The starting design is a nanobody that sits against the strands and neighbouring loops of a DUF3768 domain-containing protein from Maricaulis. Effects throughout come from computed structures and assessments of the interface, not from experiment. Numbering runs sequentially along each chain rather than following an antibody scheme.

Target sequence: MSPRLSRSERIAKLNDQLRARVGLPVFLGANEPDLGMVIMTRGVTSLTPEQILEAWMQVRRFSDFSDGNNPYGERDFGGFSIEGVGRVFWKIDYYADSTCSAGSEDPADPARSYRVLTIMLADEY

Starting nanobody: QVQLQESGGGLVQAGGSLRLTCALSERDFRISSLGWFRQPPGKEREFVASLNLITGITHYTDSVKGRFTISRDNAENTLYLQMNSLKTEDTAVYYCAAKLRSGGWTSEYYDYWGQGTQVTVSS

The predicted pose of the binder on its target:
Amino acid sequence: MSPRLSRSERIAKLNDQLRARVGLPVFLGANEPDLGMVIMTRGVTSLTPEQILEAWMQVRRFSDFSDGNNPYGERDFGGFSIEGVGRVFWKIDYYADSTCSAGSEDPADPARSYRVLTIMLADEY
Amino acid sequence: QVQLQESGGGLVQAGGSLRLTCALSERDFRISSLGWFRQPPGKEREFVASLNLITGITHYTDSVKGRFTISRDNAENTLYLQMNSLKTEDTAVYYCAAKLRSGGWTSEYYDYWGQGTQVTVSS
Repeated sequence: MSPRLSRSERIAKLNDQLRARVGLPVFLGANEPDLGMVIMTRGVTSLTPEQILEAWMQVRRFSDFSDGNNPYGERDFGGFSIEGVGRVFWKIDYYADSTCSAGSEDPADPARSYRVLTIMLADEY
Repeated sequence: QVQLQESGGGLVQAGGSLRLTCALSERDFRISSLGWFRQPPGKEREFVASLNLITGITHYTDSVKGRFTISRDNAENTLYLQMNSLKTEDTAVYYCAAKLRSGGWTSEYYDYWGQGTQVTVSS
């Protein structure tokens, strides 16, 4: 039997796909749907280039999900520390389209959702 | 766990203004959004406004756009709802709420709720 993926796992896989692109060059070799965009807050853009590169890498590689930070199984939030900076968070939000004027009614469908992944400092929260 | 406490409700004449306050008892970095809901007399609770704590993006139900403003004081861990040009239809118990999940705007997506504060708009 091949069980279907749960709705939460379908959402989580799309989140993983967007997260995997953070800070990488434009040369992706596939026709991929426009999943959304990545933004950095003022605090993050003010870090050194080396610190920003580390933040991007830690977002791409983040795997420390628990019931506490991932209660719905969507893998849409995480945090880590950077030496000299402190705590950094990332979060994915789902909108109906790129205007971000309304939330998505179906985040499991990439044609009906537009993601915004935000990287921010804890002290901006 | 975080607790939410609304204040600032009361009786006001139509055309007037009120500012609601919601104090959060602690910081919980898992919270993605804060919102305001209201329950008019004899009706179900309905969405009013939300603020994404990370992106700063706001949403409003159509009936309050241009009249209500949601905002936050990060230092005081406090959410506000500025209500201007009030109408008798705005009479309701107002609740603040917090959600952990990224999607959704209806009440079922919100995890933590305050006790509510009464707003009565007289004509």

CDR1 lies against target F77, F89 and the terminal Y125. CDR2 covers the strand residues K91, D93, Y95, T118 and M120 of the target, while CDR3 reaches target Y72, D76, Y94 and G103. Each round modifies the incumbent, the best design so far, and is judged against it. Replacements always refer to the binder.

In the first round, predicted affinity for the target improves after L53Y. The CDR2 leucine rests against target Y125, whereas the tyrosine only grazes it, so the gain may come from adjustments nearby. Binder R27 now meets target Y125, and binder R30 and S32 form hydrogen bonds to target K91 and D93, respectively, although bonds to target Y125 and D76 are lost. L53Y is carried forward.

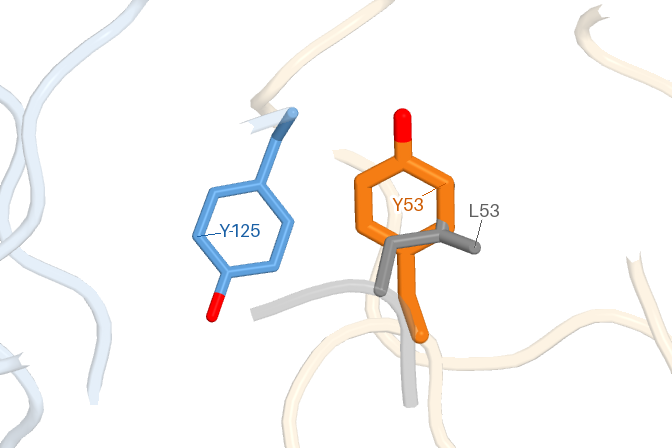
L53Y beside target Y125, with the old side chain in gray, the new one in orange and the target in blue. Here and below, any dashes link polar atoms that lie close in one sampled model; the text goes by what most predictions agree on, which may be fewer bonds.

The R27F mutant is expected to bind less avidly than the incumbent. In CDR1, the arginine both leans on target Y125 and hydrogen-bonds to its backbone. Phenylalanine keeps the packing but has no side-chain donor, which probably explains part of the decline. Binder I54 also loses contact with target K91 and T118.

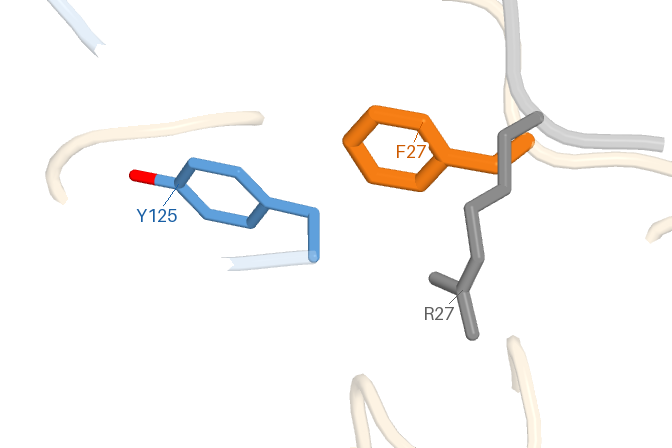
R27F beside target Y125.

The computed effect of N52T on affinity is detrimental. The CDR2 asparagine hydrogen-bonds to target D93 and Y95, while threonine only brushes Y95, and the bonds from binder R30 and S32 disappear too. Threonine is polar, but apparently too short to stand in for the amide.

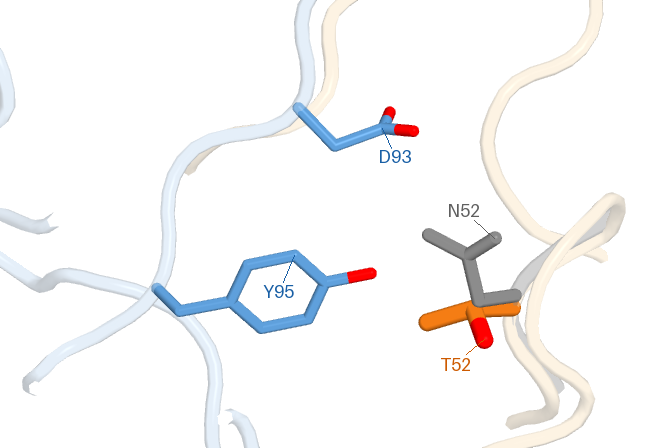
N52T with target D93 and Y95.

Predicted affinity falls sharply after Y53H+R101G+S102L. In the incumbent's CDR3, R101 lies against target Y72, and S102 contacts target D93 and Y94, bonding to the backbone of the latter. Binder Y53 makes little contact. The variant cannot be placed reliably on the target, and the loss cannot be assigned to any one replacement.

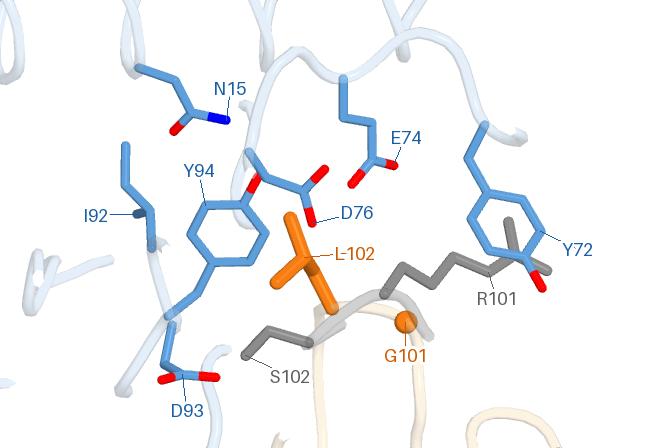
R101G and S102L near target Y72, E74, D76, D93 and Y94.

The R101Y mutant is predicted to bind far less avidly than the incumbent. Changing this CDR3 residue alone is enough to leave the complex without a dependable pose. Although tyrosine could in principle stack with target Y72, its rigid, neutral ring seems a poor substitute for a flexible cation near the acidic target residues E74 and D76.

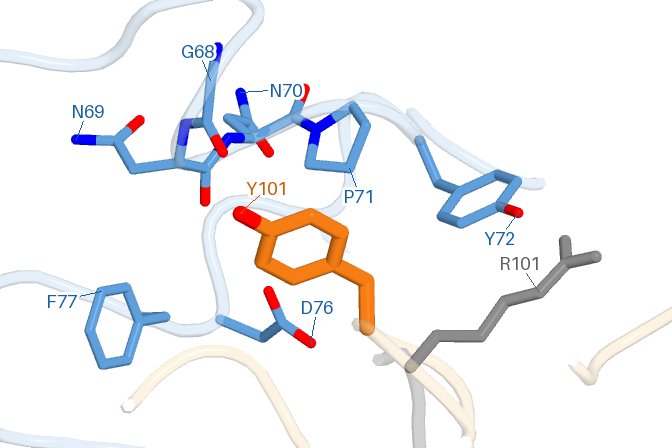
R101Y, laid onto the earlier design's pose, near target P71, Y72, D76 and F77.

The modelled effect of R101K on affinity is strongly detrimental, and again no binding mode is well defined. Lysine preserves the positive charge, so charge alone appears insufficient. The contact with target Y72 may depend on arginine's reach and its flat guanidinium group, which can lie against an aromatic ring.

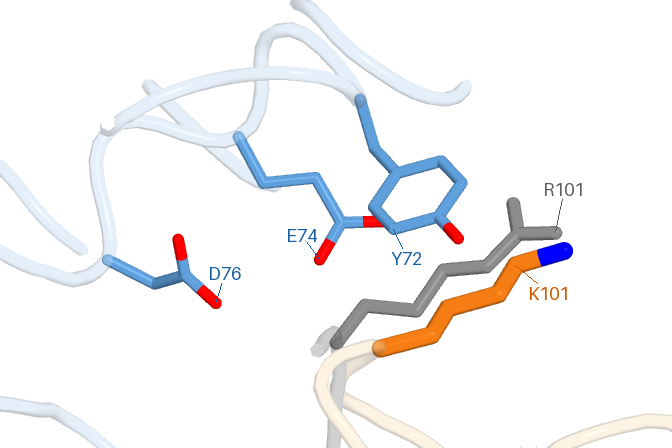
R101K near target Y72, E74 and D76.

Computed affinity is greatly reduced after D28S+F29L+Y53V. Neither residue at binder position 28 holds a steady contact, leucine at 29 reaches the same target residues as phenylalanine (F77, F89, A122 and Y125), and position 53 remains marginal. The visible losses are elsewhere: binder R27 leaves target Y125, and binder R30 loses its bond to target K91. CDR1 may have shifted, but the contacts at the replaced positions do not explain so large a drop.

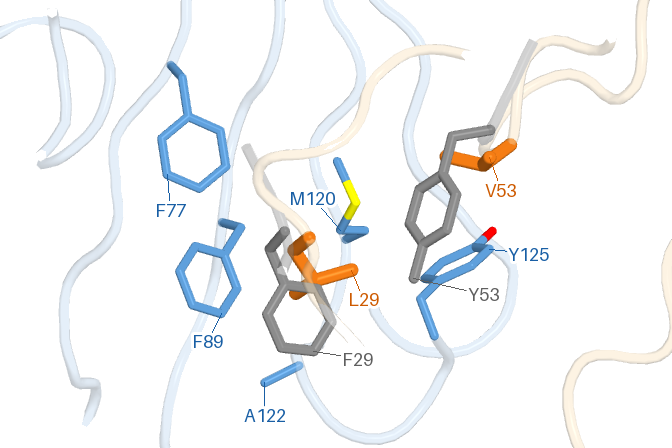
F29L and Y53V with target F77, F89, A122 and Y125.

The R30L mutant should, by prediction, bind less avidly than the incumbent. Leucine keeps this CDR1 position against target F77, retains its backbone bond to target K91 and adds contact with target N69. However, it cannot reproduce arginine's hydrogen bond to the backbone of target G68, and binder L100 loses its own backbone bond to target K91. Nonpolar contact seemingly fails to compensate.

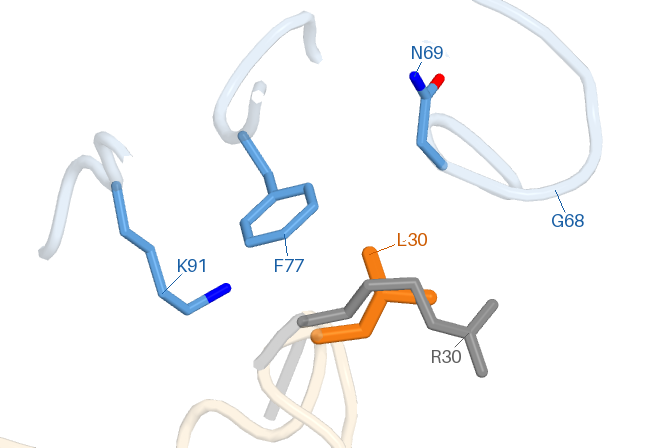
R30L with target G68, N69, F77 and K91.

The expected effect of F29L+N52W+L100W on affinity is unfavourable. Binder L29 again keeps the partners of phenylalanine. Tryptophan at 52 trades hydrogen bonds to target D93 and Y95 for packing against target Y95 and G103, and tryptophan at 100, in CDR3, meets target P71 but loses the backbone bond to target K91. Binder R30 and S32 also lose bonds. Exchanging polar contacts for bulk may be the cost, though the individual effects are unresolved.

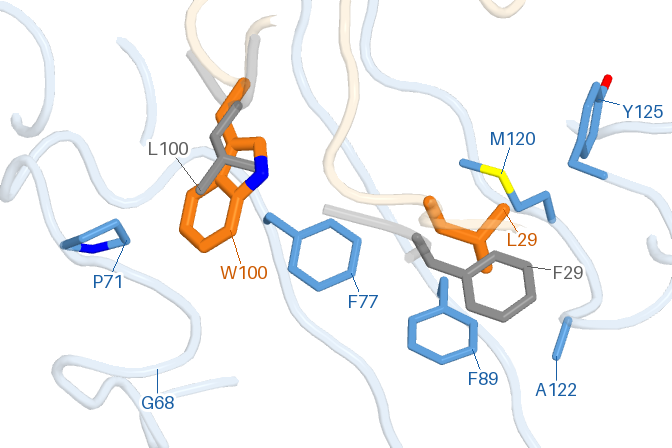
F29L and L100W near target P71, F77, F89, A122 and Y125.

Predicted affinity rises after I54F. The CDR2 isoleucine sits among target K91, T118, M120 and Y125, and phenylalanine keeps these partners while extending to target F77. A ring plausibly fills this largely nonpolar site more completely. The backbones of binder D28 and I31 regain bonds to target Y125, while binder R30 and S32 lose theirs to target K91 and D93, and binder F29 leaves target F77. I54F joins L53Y in the incumbent.

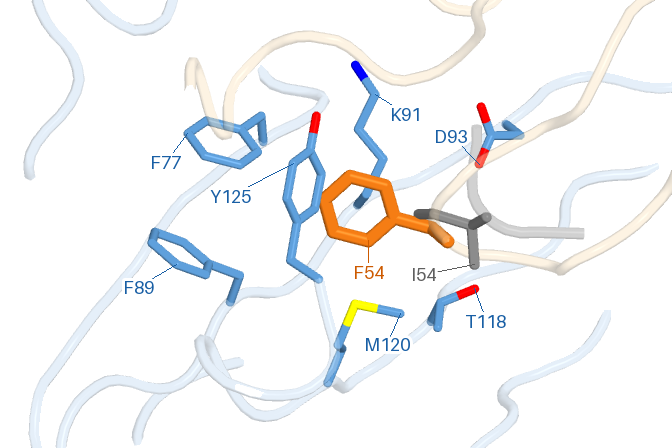
I54F among target F77, K91, T118, M120 and Y125.

The T55A mutant is expected to bind much less avidly than the incumbent. The CDR2 threonine fits against target D93, Y95 and V116 and hydrogen-bonds to Y95, which alanine scarcely reaches. CDR1 also reverts toward its previous contacts. The size of the loss suggests that threonine's hydroxyl and branched shape together suit this spot.

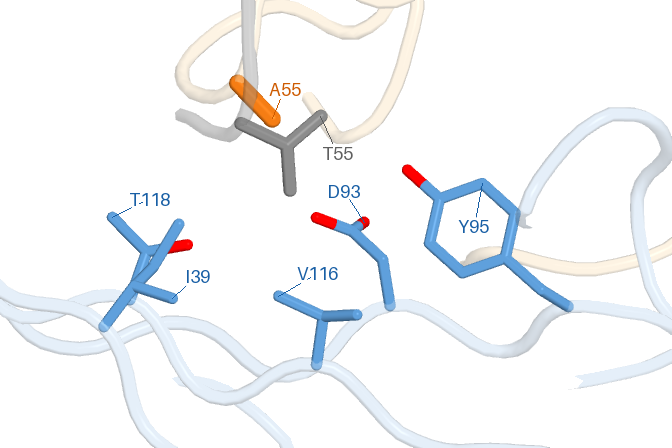
T55A with target D93, Y95 and V116.

The computed effect of G104Q on affinity is beneficial. The CDR3 glycine makes only glancing contact with target S104, whereas glutamine hydrogen-bonds to that residue's backbone and lies along target E105. A long, neutral amide seems well suited to reaching this loop. Binder R101 also gains a salt bridge to target E74, and binder S102 exchanges bonds to target K91 and I92 for one to target Y94. G104Q is retained.

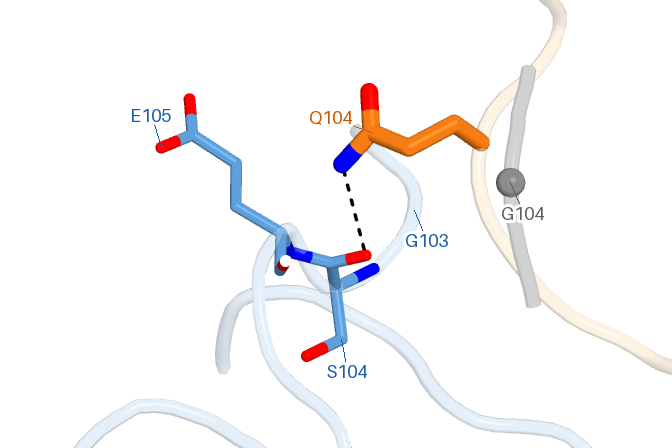
G104Q beside target G103, S104 and E105.

Modelled affinity drops steeply after R101V. Arginine in this incumbent engages both target Y72 and E74, and with valine the binder has no credible placement. A short, uncharged side chain presumably serves neither partner, in keeping with the other replacements at this position.

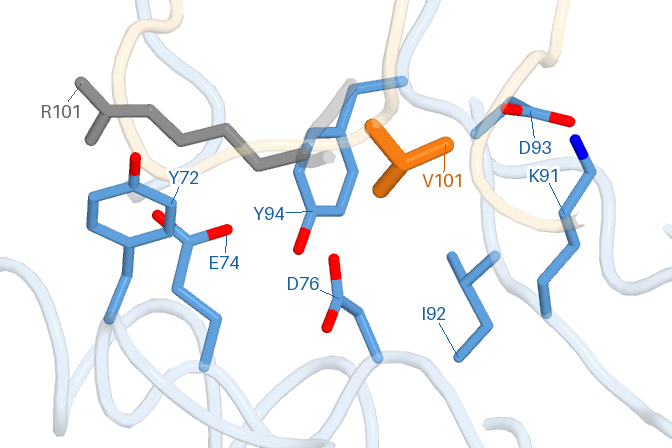
R101V near target Y72, E74 and D76.

The F54D mutant is predicted to bind far less avidly than the incumbent, and its pose is uncertain. Aspartate removes the ring lying among target F77, K91, T118, M120 and Y125. Burying a carboxylate there, close to target D93, is probably costly despite the neighbouring lysine.

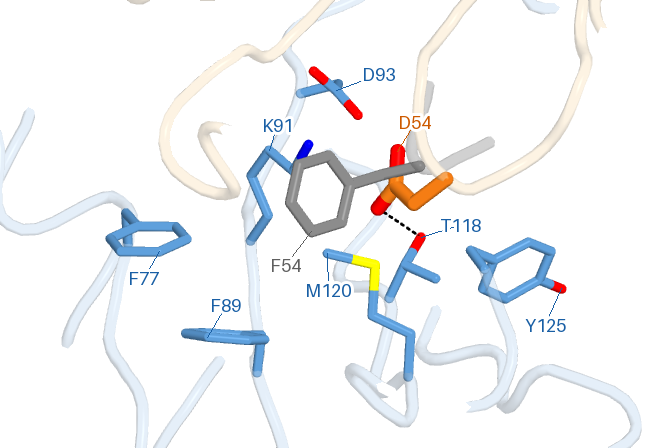
F54D among target F77, K91, D93, T118, M120 and Y125.

The predicted effect of Y53L+F54Y+S102G on affinity is favourable. Binder position 53 returns to leucine and still contacts target Y125. Tyrosine at 54 keeps a ring in the same site, touching target F89 instead of F77. Glycine at 102 gives up serine's packing and its bond to target Y94, and binder R101 loses its salt bridge. Meanwhile, binder R30 recovers its bond to target K91, and binder Q104 bonds to the backbone of target E105. No single replacement can be credited, and all are kept.

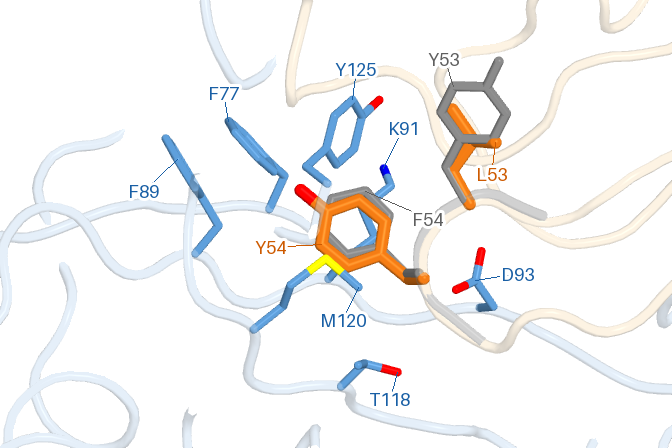
Y53L and F54Y with target F77, F89, K91, T118, M120 and Y125.

This last incumbent is the best design overall, with a confidently modelled interface and far better predicted binding than the start. Its net changes are I54Y+S102G+G104Q.

Final nanobody: QVQLQESGGGLVQAGGSLRLTCALSERDFRISSLGWFRQPPGKEREFVASLNLYTGITHYTDSVKGRFTISRDNAENTLYLQMNSLKTEDTAVYYCAAKLRGGQWTSEYYDYWGQGTQVTVSS

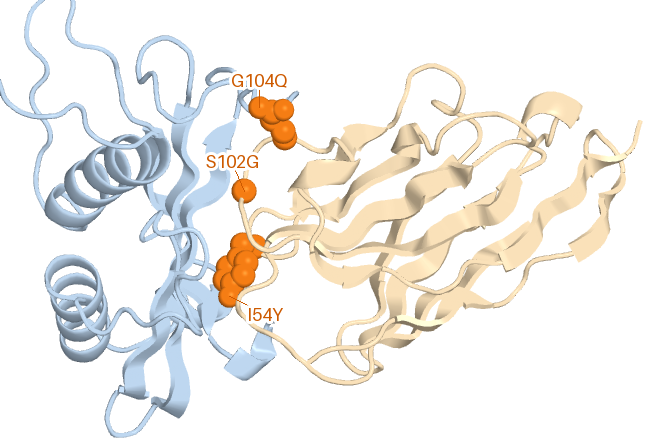
The final complex, with the target in pale blue, the binder in pale orange and the side chains that differ from the start as orange spheres.

For this target, the predictions favour an aromatic ring at binder position 54, over the site around target K91, T118, M120 and Y125, flanked by N52 and T55 for hydrogen bonding at target D93 and Y95. In CDR3, they favour arginine at 101 against target Y72, even without a lasting salt bridge, and glutamine at 104 to reach the target loop at S104 and E105. In CDR1, they favour arginines at 27 and 30 that bond to the target backbone. Binder F29 covers a hydrophobic patch but is never tested alone, while positions 53 and 102 accept some variation. The predictions argue against an acidic residue at 54, trimming T55, replacing R101 even with lysine, and trading hydrogen-bonding side chains for purely nonpolar ones at 27 and 30.